# Reading an antibody interface through eighteen mutants

The surface in question is a patch of strands and helices where greasy side chains sit among charged ones. It belongs to a DUF2007 domain-containing protein from a Flavobacteriales bacterium, and the binder covering it is an antibody Fv, with one heavy and one light variable domain. Structures and outcomes alike are computed; no effect described here has been tested in the laboratory.

Target sequence: MERNWDKIFVSENPNLVDLFIQLLEEKNIKSVAINKKDSSYTIFGNIELYVKNTDMEKSKEIIDIYHEQNS
Starting binder, heavy then light: VH: EVHLVESGGALVKPGGSLKLSCAASGFPSYFAGMSWVRQTPDKRLEWVATIEQQASSTYYPDSVKGQFTISRDNAKNTLYLQMSSLKSEDTAMYYCSIRYYSDTVYWGQGTSVTVSS VL: DVLMTQTPLSLPVSLGDQASISCKSSQSVVDFFGNILLEWYLQKPGQSPKLLVYKASNLASGVPDRFSGSGSGTDFTLKISRVEAEDLGTYYCFQNLDDSSAFGGGTKLEIK

Predicted structure:
Amino acid sequence: MERNWDKIFVSENPNLVDLFIQLLEEKNIKSVAINKKDSSYTIFGNIELYVKNTDMEKSKEIIDIYHEQNS
Amino acid sequence: EVHLVESGGALVKPGGSLKLSCAASGFPSYFAGMSWVRQTPDKRLEWVATIEQQASSTYYPDSVKGQFTISRDNAKNTLYLQMSSLKSEDTAMYYCSIRYYSDTVYWGQGTSVTVSS
Amino acid sequence: DVLMTQTPLSLPVSLGDQASISCKSSQSVVDFFGNILLEWYLQKPGQSPKLLVYKASNLASGVPDRFSGSGSGTDFTLKISRVEAEDLGTYYCFQNLDDSSAFGGGTKLEIK
């Protein structure tokens, strides 16, 4: 059953999504990235990143710390 | 703490235009999206616009598509709603909201828009 | 557009009663992984709405466990096992699909 995955992050920036995949993997958190739109000019602006429900709180910390430090 | 303060509500005549603002303080550096929601005098809630974190994806219901434009200024932590061709059915309390993650939504107190002759 | 239909429109109760509110969507409201993007809000008089339930059945922080959300497909229910005075107000269901959102018409929970 695939119901144990939650959306944790959405971005149009594939490099940022790739960075978070790496940061999550360093903390032993698996993730799945889904490119949502097949529109020719907005397709890469809607990448959704999912983690397991049990990893949500750790994943939030990683994302929040990055944004606090890099805003 | 996160505080959202809407402003710009006014009495306007039909056909007029109005720009609403929502100033955020204590605002997290990450959030999933920002929205405008209106409450009409009969207490119905209507979602009217959403803008995603990166500001390039915007969404509207058919009822206001082409009439309203959502935008934001990241440097000012401010959300806007540009409304044009206003009609009496646009009379409502307009709230801004911010979705942090799936489990957390912050709301402002609203700004009142009245469209009347 | 997804249409959300709430019943009843008004629900008079005595304190301590069980309350049940129904919400029906015109189509399925799920994401890629099958998460049900259905929320419940309470708006007390003079206040902004407050999130109670997200993803059909998860309680938001600080929401007491006398609240429960359930449902699948297009039929959803919010239950209050023992109504307290602080629970009075108007309840709205809300679907939050990727590129659209919609509220139900509201249910006013009030003392009979």
């Amino acid at each position: 059953m695939e119901r144990n995955w939650d959306k944790i992050f959405v971005s149009e920036n594939p490099n940022l999504v790739d960075l978070f995949i790496q940061l999550l993997e360093e903390k032993n958190i698996k993730s799945v990235a889904i490119n949502k739109k097949d529109s020719s000019y907005t397709i890469f602006g809607n990448i959704e990143l999912y983690v397991k429900n049990t990893d949500m709180e750790k994943s939030k910390e990683i994302i929040d710390i990055y944004h606090e430090q890099n805003s | 703490e996160v505080h959202l303060v809407e402003s710009g509500g006014a009495l306007v005549k039909p056909g007029g235009s109005l720009k609403l603002s929502c100033a955020a303080s204590g605002f997290p550096s990450y959030f999933a999206g920002m929205s405008w929601v209106r409450q009409t005098p009969d207490k119905r809630l209507e979602w009217v616009a959403t803008i995603e974190q990166q500001a390039s994806s915007t969404y509207y219901p058919d009822s206001v598509k082409g009439q309203f434009t959502i935008s934001r200024d990241n440097a000012k932590n401010t959300l806007y709603l540009q409304m044009s061709s206003l009609k009496s059915e646009d009379t409502a309390m307009y709230y801004c909201s911010i979705r942090y993650y799936s489990d957390t939504v912050y709301w402002g107190q609203g700004t009142s828009v009245t469209v009347s002759s | 557009d997804v249409l959300m239909t709430q019943t009843p429109l008004s629900l008079p109760v005595s304190l301590g009663d069980q309350a049940s509110i129904s919400c029906k969507s015109s189509q399925s409201v799920v994401d890629f992984f099958g998460n049900i993007l259905l929320e419940w809000y309470l708006q007390k008089p003079g206040q902004s709405p407050k999130l109670l339930v997200y993803k059909a059945s998860n309680l938001a922080s600080g929401v007491p466990d006398r609240f429960s959300g359930s449902g699948s497909g297009t039929d959803f229910t919010l239950k209050i096992s023992r109504v307290e005075a602080e629970d009075l107000g108007t309840y709205y269901c809300f679907q939050n699909l990727d590129d659209s959102s919609a509220f139900g018409g509201g249910t006013k929970l009030e003392i009979k």

Residues are numbered sequentially along each chain. In the starting model, heavy Tyr30 packs against the target's Phe9, Ile63 and His67, while heavy Tyr100 and Tyr101 meet its Asp64. Light Phe33 lies against the target's Trp5, Val32 and Tyr50. Heavy Asp103 pairs with target Lys60, light Lys55 with Asp6, and light Asp98 with Lys36. Each mutant below is compared with the incumbent, the best design so far, and replaces it only if predicted to be better.

1. What happens when CDR-H2 and CDR-L1 change together, as heavy p.Gln53Tyr + light p.Ile36Thr? The mutant is expected to hurt badly, and the incumbent stays. Heavy Gln53 only grazes the target's His67, and light Ile36 has no lasting contact with the target. With the mutations, the model finds no dependable arrangement of the complex. So little contact is at stake beforehand that the contacts do not explain the size of the loss.

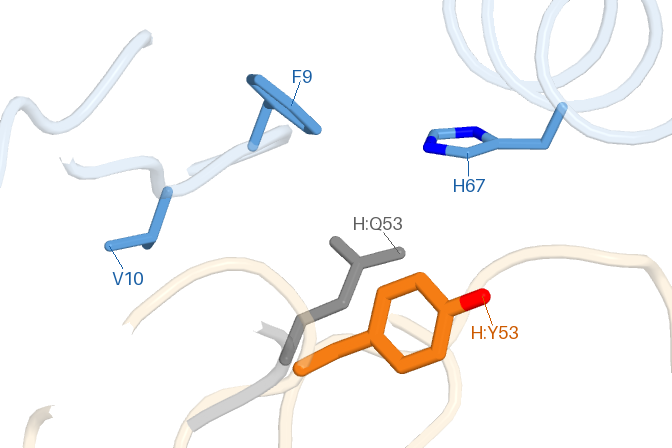
Heavy p.Gln53Tyr near the target's Phe9, Val10 and His67, with the old side chain gray, the new one orange and the target blue. Dashes in these pictures mark polar contacts in a single prediction; the text goes by what most predictions agree on, which may be fewer bonds.

2. How does the design respond to heavy p.Gln54Arg + light p.Phe33Ile, again in CDR-H2 and CDR-L1? The predicted effect is strongly negative, so neither mutation is kept. Heavy Gln54 lightly touches the target's Ser11 and Glu12, but light Phe33 packs on Trp5, Val32 and Tyr50. No trustworthy pose remains. Isoleucine lacks the flat ring that suits these aromatic neighbors, which may contribute, though the arginine could share the blame.

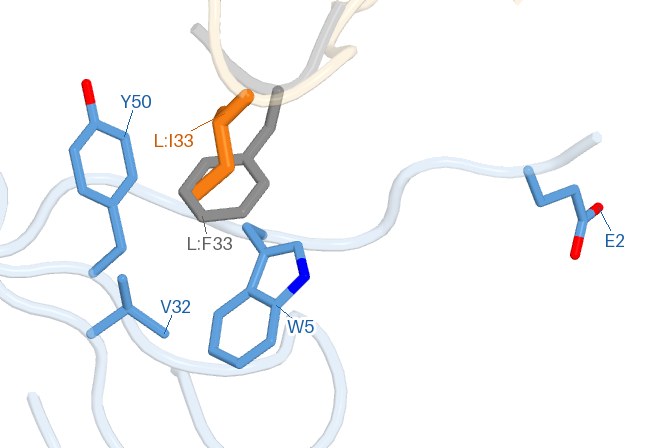
Light p.Phe33Ile beside the target's Glu2, Trp5, Val32 and Tyr50.

3. What if the same two loops receive tyrosines, as heavy p.Gln54Tyr + light p.Phe32Tyr? This mutant is expected to help, and both mutations enter the incumbent. Heavy Tyr54 now packs on the target's Phe9 and Leu16 and hydrogen-bonds to His67, where Gln54 made only faint contact. Light Tyr32 keeps the packing on Ile34 and adds Tyr50, while heavy Ser57 loses a hydrogen bond to Asn46. Tyrosine probably suits this ground because it offers both a ring and a polar group.

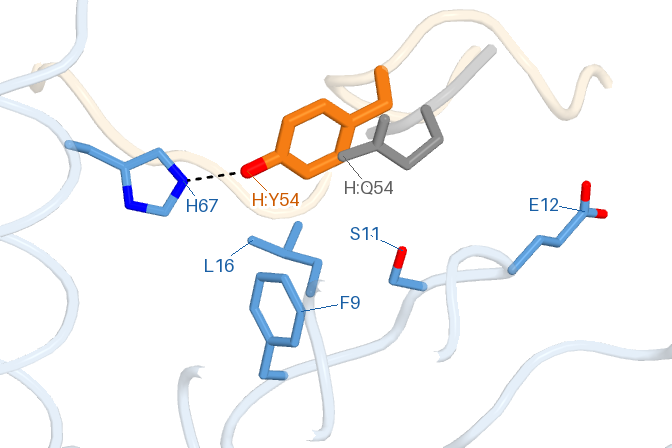
Heavy p.Gln54Tyr among the target's Phe9, Ser11, Glu12, Leu16 and His67.

4. Can heavy p.Ala32Glu + p.Glu52Tyr, in CDR-H1 and CDR-H2, improve on that? The predicted effect is positive, and both mutations are carried forward. Heavy Ala32 has no steady partner; Glu32 forms a salt bridge with the target's Lys7 and packs on Val10. Heavy Glu52 gives up its hydrogen bond to Asn46, and Tyr52 packs on Val10 and Asn46 instead. Placing a negative charge beside a lysine is a likely part of the gain, but the two mutations are not separated.

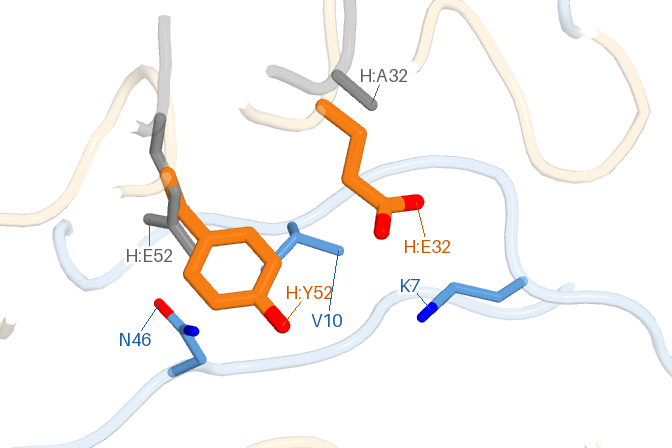
Heavy p.Glu52Tyr and p.Ala32Glu near the target's Lys7, Val10 and Asn46.

5. What does the interface make of heavy p.Tyr101Gln in CDR-H3 + light p.Tyr32Trp in CDR-L1? It is expected to hurt severely, and the incumbent is unchanged. Heavy Tyr101 packs on the target's Ile8, Lys60 and Asp64 and hydrogen-bonds to Asp64 and to the backbone of Lys60; light Tyr32 packs on Ile34. The mutant yields no pose worth trusting. Glutamine is polar but has no ring, so lost packing is a plausible cause, with the tryptophan's share unknown.

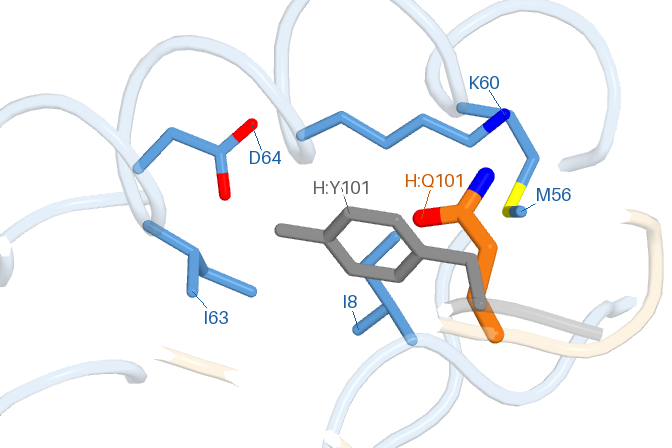
Heavy p.Tyr101Gln, laid onto the earlier design's pose, near the target's Ile8, Met56, Lys60, Ile63 and Asp64.

6. Where does heavy p.Tyr30Asp + p.Tyr100Ala, in CDR-H1 and CDR-H3, leave the design? Far behind the incumbent, by prediction, so both tyrosines stay. Tyr30 packs on the target's Phe9, Ile63 and His67, and Tyr100 packs on and hydrogen-bonds to Asp64. Once both are replaced, the modelled complex loses its definition. A charged aspartate is a poor match for Phe9 and Ile63, which may be one reason; the pair cannot show which mutation matters more.

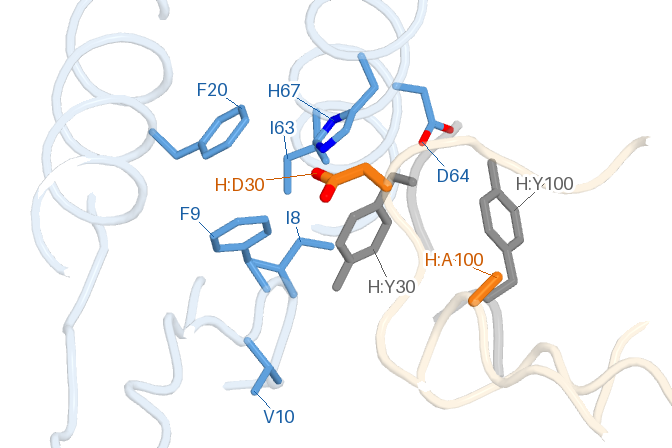
Heavy p.Tyr30Asp and p.Tyr100Ala, laid onto the earlier design's pose, near the target's Ile8, Phe9, Val10, Phe20, Ile63, Asp64 and His67.

7. Does heavy p.Tyr52Lys in CDR-H2 + p.Tyr101Phe in CDR-H3 shift the balance? It is expected to hurt, though less drastically, and the incumbent holds. Lys52 merely brushes the target's Asn46 and loses the packing on Val10. Phe101 still packs on Ile8 and Lys60 and reaches Ile63, but both hydrogen bonds of Tyr101, to Asp64 and to the Lys60 backbone, are gone. Phenylalanine has no hydroxyl, a likely part of the cost.

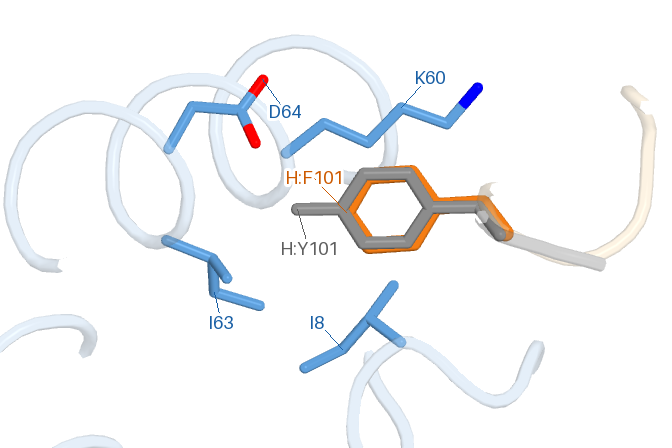
Heavy p.Tyr101Phe against the target's Ile8, Lys60, Ile63 and Asp64.

8. How much changes with heavy p.Ser29Ile in CDR-H1 + light p.Asp98Asn in CDR-L3? The predicted effect is close to nil, and the incumbent stays. Ile29 packs on the target's His67, Glu68 and Ser71, whereas Ser29 packs on His67 and hydrogen-bonds to Ser71. Light Asn98, being uncharged, loses the salt bridge to Lys36 and hardly meets it. Added packing on one side may offset the lost charge pair on the other.

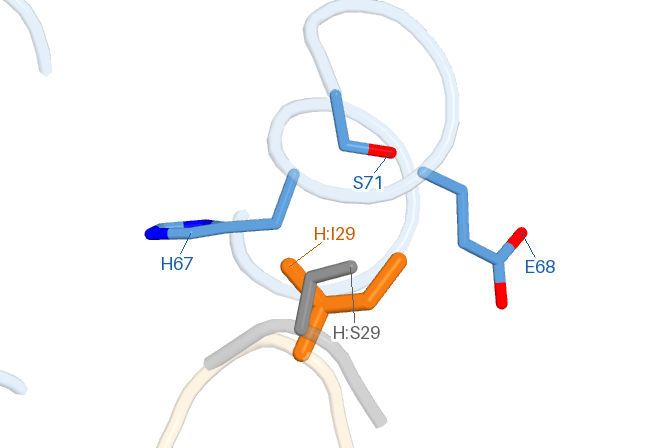
Heavy p.Ser29Ile by the target's His67, Glu68 and Ser71.

9. What follows from heavy p.Tyr30Asp + p.Ala55Thr, in CDR-H1 and CDR-H2? A large predicted loss, so the incumbent remains. Tyr30 again starts packed on the target's Phe9, Ile63 and His67, and Ala55 on Glu12; afterwards no convincing placement survives. This is the second failure containing Asp30, each with a different partner, which strengthens the suspicion that a charge fits badly here without proving it.

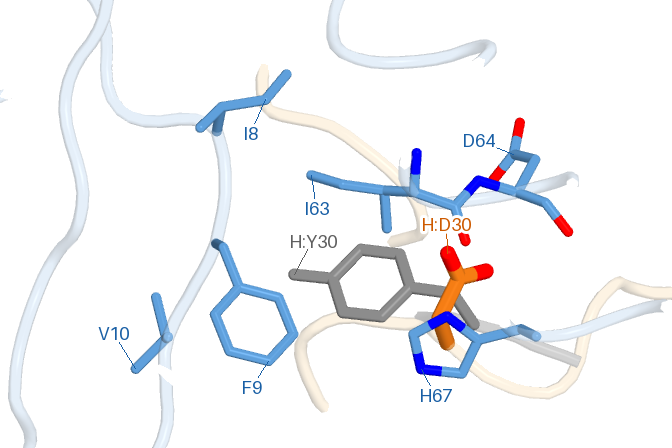
Heavy p.Tyr30Asp, laid onto the earlier design's pose, near the target's Ile8, Phe9, Val10, Ile63, Asp64 and His67.

10. And if position 30 turns greasy while light Phe33 grows, as heavy p.Tyr30Ile + light p.Phe33Trp? The mutant is expected to hurt greatly and is set aside. Yet Ile30 still packs on the target's Phe9, Ile63 and His67, and Trp33 on Trp5, Val32, Ile34 and Tyr50. Nearby, heavy Glu32 loses its salt bridge with Lys7, and Tyr101 its bond to the Lys60 backbone. These shifts seem too small to account for so large a drop.

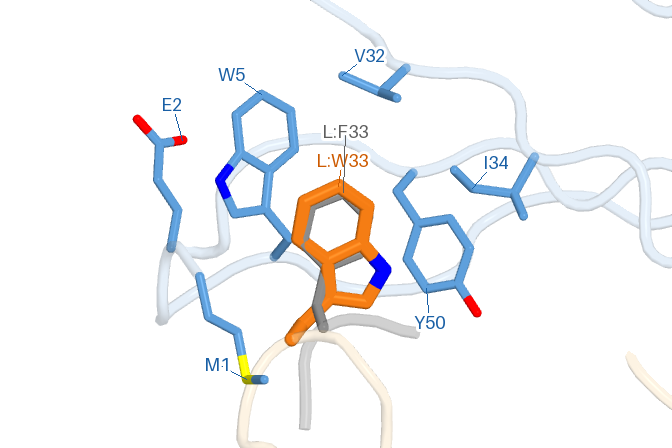
Light p.Phe33Trp among the target's Met1, Glu2, Trp5, Val32, Ile34 and Tyr50.

11. What do heavy p.Ser29Lys in CDR-H1 + p.Ser102Ile in CDR-H3 bring? The predicted effect is positive, and both mutations join the incumbent. Lys29 packs on the target's His67, Glu68 and Ser71, giving up the serine's hydrogen bond to Ser71. Ile102 packs on Asp6, Lys7 and Met56, where Ser102 scarcely reaches Lys7 and Met56. Greater side-chain size at both positions probably helps, but their shares cannot be divided.

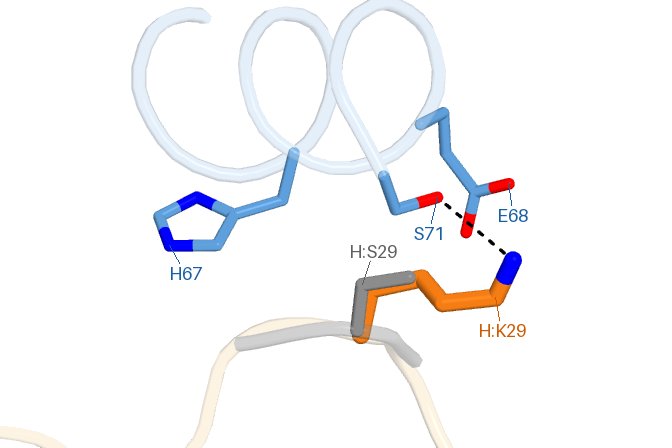
Heavy p.Ser29Lys by the target's His67, Glu68 and Ser71.

12. Is there anything to find in heavy p.Gln53Met + p.Thr104Ser, in CDR-H2 and CDR-H3? The mutant is predicted to be about level, so the incumbent stays. Met53 just reaches the target's His67, and position 104 has no steady contact before or after. With so little touching the target, little change is unsurprising.

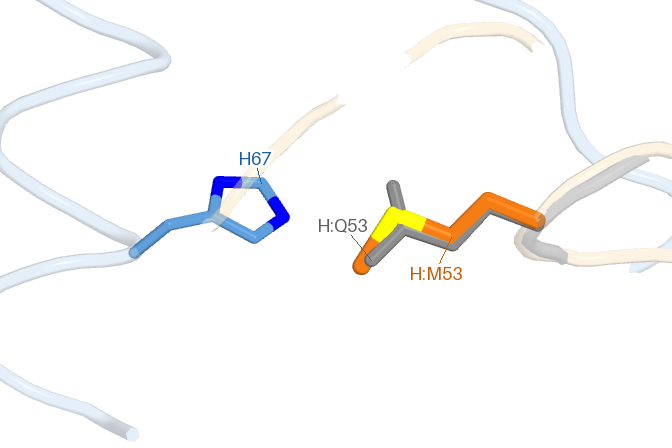
Heavy p.Gln53Met near the target's His67.

13. How does heavy p.Tyr101Glu + light p.Tyr32Leu, in CDR-H3 and CDR-L1, fare? It is expected to hurt badly, and both tyrosines are retained. Heavy Tyr101 now packs on the target's Ile8, Lys60, Ile63 and Asp64, with its two hydrogen bonds intact; light Tyr32 packs on Met1 and Ile34. The mutant gives no reliable complex. Glutamate would bring a negative charge near Asp64, a plausible source of repulsion, though Leu32 may also contribute.

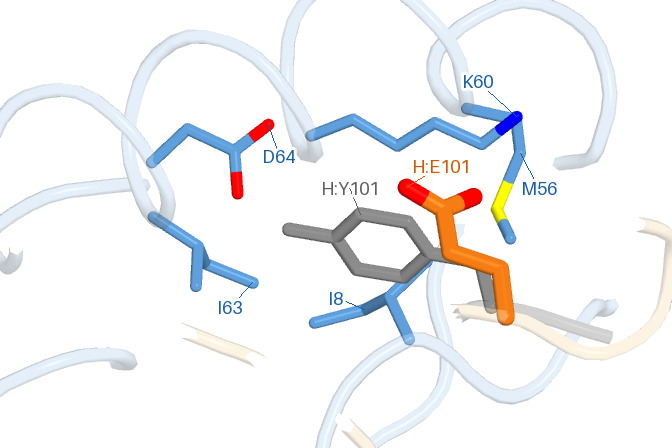
Heavy p.Tyr101Glu, laid onto the earlier design's pose, near the target's Ile8, Met56, Lys60, Ile63 and Asp64.

14. Would Met53 behave differently with another partner, as heavy p.Gln53Met + p.Val105Thr? The outcome is predicted to be essentially even, and the incumbent is kept. Met53 again just grazes the target's His67, and position 105, in CDR-H3, has no steady contact with either side chain. Both changes lie largely outside the working interface.

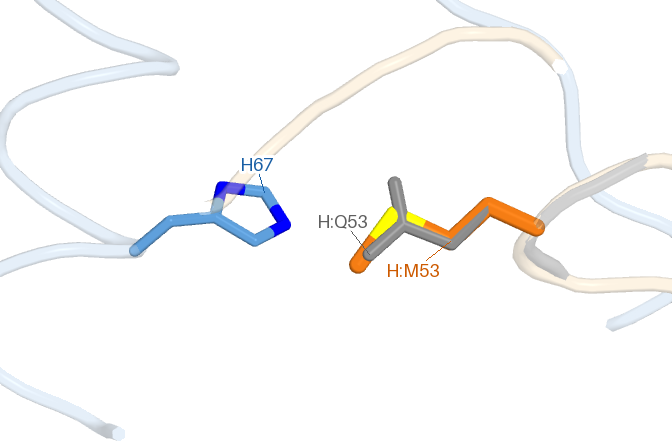
Heavy p.Gln53Met, in its second pairing, near the target's His67.

15. What of heavy p.Thr58Ala in CDR-H2 + light p.Ile36Asn in CDR-L1? No meaningful difference is expected, and neither mutation is adopted. Heavy position 58 meets nothing steadily in either version, and light Ile36 only skims the target's Arg3, a contact Asn36 loses. Light Asp31 also drops a hydrogen bond to Tyr50, apparently at little cost.

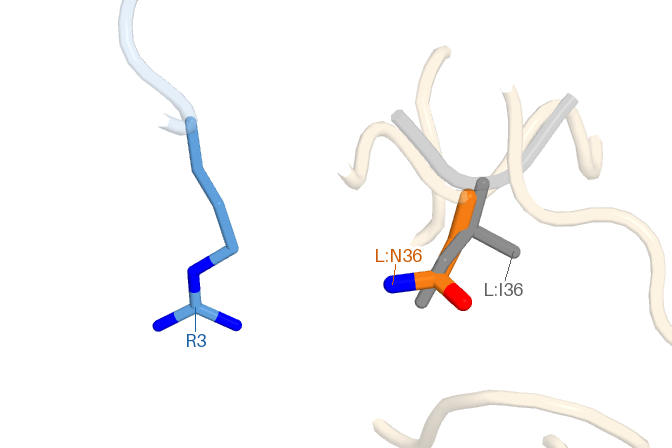
Light p.Ile36Asn near the target's Arg3.

16. Can other polar side chains serve at two contact positions, as heavy p.Lys29Arg in CDR-H1 + p.Tyr100His in CDR-H3? The prediction is roughly neutral, so the incumbent stands. Arg29 forms a salt bridge with the target's Glu68 and a hydrogen bond to Ser71, while still packing on His67 and Glu68. His100 keeps the hydrogen bond to Asp64 but loses the packing there. The arginine's gains may balance the histidine's loss.

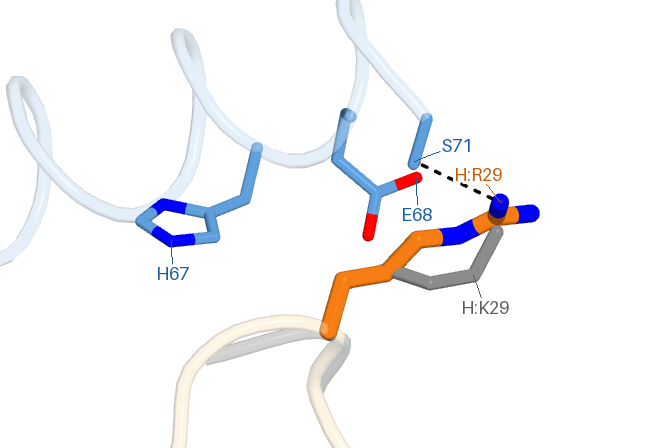
Heavy p.Lys29Arg by the target's His67, Glu68 and Ser71.

17. What does heavy p.Lys29Ser + p.Tyr54Glu, in CDR-H1 and CDR-H2, do? It is expected to hurt, and the incumbent keeps both residues. Ser29 loses contact with the target's Ser71. Glu54 still packs on Phe9, Ser11 and Leu16 and hydrogen-bonds to His67, but no longer packs on that histidine. A charged chain is probably less at home than a ring beside Phe9 and Leu16, though Ser29 may add to the loss.

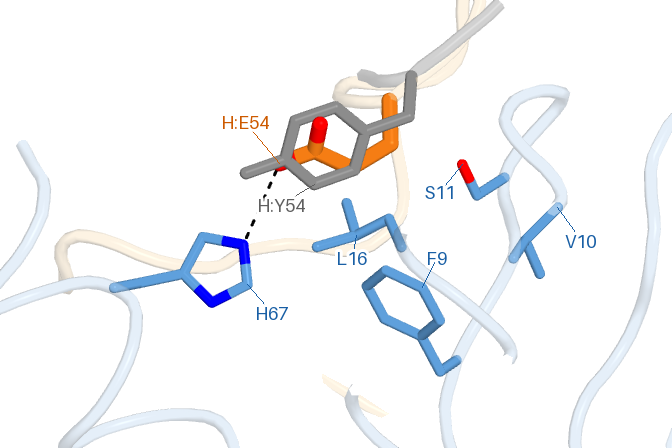
Heavy p.Tyr54Glu among the target's Phe9, Val10, Ser11, Leu16 and His67.

18. Finally, what comes of heavy p.Thr104Ser + light p.Leu97Val, both in CDR3 loops? The mutant is predicted to match the incumbent closely and does not replace it. Neither position holds a steady target contact before or after. Light Asp31 loses its hydrogen bond to the target's Tyr50, and light Asp99 comes near Glu48, a like charge, but the overall prediction hardly moves.

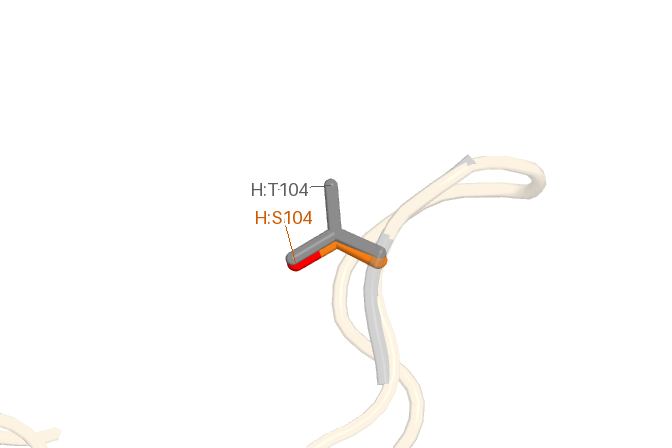
Heavy p.Thr104Ser, with no target residue close enough to be drawn.

The best design overall is the mutant from question 11. It carries heavy p.Ser29Lys, p.Ala32Glu, p.Glu52Tyr, p.Gln54Tyr and p.Ser102Ile, plus light p.Phe32Tyr, and is predicted to be far better than the start.

Final binder, heavy then light: VH: EVHLVESGGALVKPGGSLKLSCAASGFPKYFEGMSWVRQTPDKRLEWVATIYQYASSTYYPDSVKGQFTISRDNAKNTLYLQMSSLKSEDTAMYYCSIRYYIDTVYWGQGTSVTVSS VL: DVLMTQTPLSLPVSLGDQASISCKSSQSVVDYFGNILLEWYLQKPGQSPKLLVYKASNLASGVPDRFSGSGSGTDFTLKISRVEAEDLGTYYCFQNLDDSSAFGGGTKLEIK

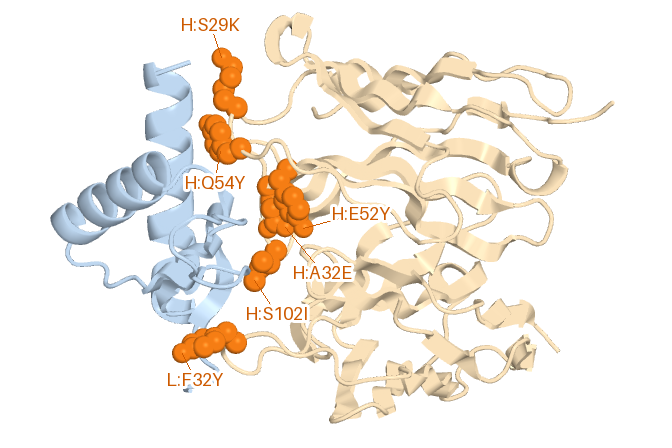
The whole final complex, with the target pale blue, the binder pale orange and the side chains that differ from the start shown as orange spheres.

What, then, does this target want from a binder? The predictions favor aromatic side chains over its greasy patches: heavy Tyr30 and Tyr54 around Phe9, and light Phe33 around Trp5, Val32 and Tyr50. At heavy 30, aspartate and isoleucine appear only in failed pairs; at light 33, so do isoleucine and tryptophan. Heavy 101 seems to need tyrosine's ring and hydroxyl together, since glutamine, glutamate and phenylalanine all come with losses. Heavy 100 looks more forgiving, with histidine tolerated alongside Arg29.

Charge is best matched to its partner: heavy Glu32 to Lys7, heavy Asp103 to Lys60, light Lys55 to Asp6. The pairing of light Asp98 with Lys36 appears less critical, as asparagine passes there beside Ile29. A long basic side chain suits heavy 29, near Glu68, and a greasy one suits heavy 102, near Met56. What to avoid, on these predictions, is an acid at heavy 30, 54 or 101. Small changes at heavy 58, 104 and 105 or light 97 offer little. Because every mutant joins two mutations, these remain leanings, not verdicts on single residues.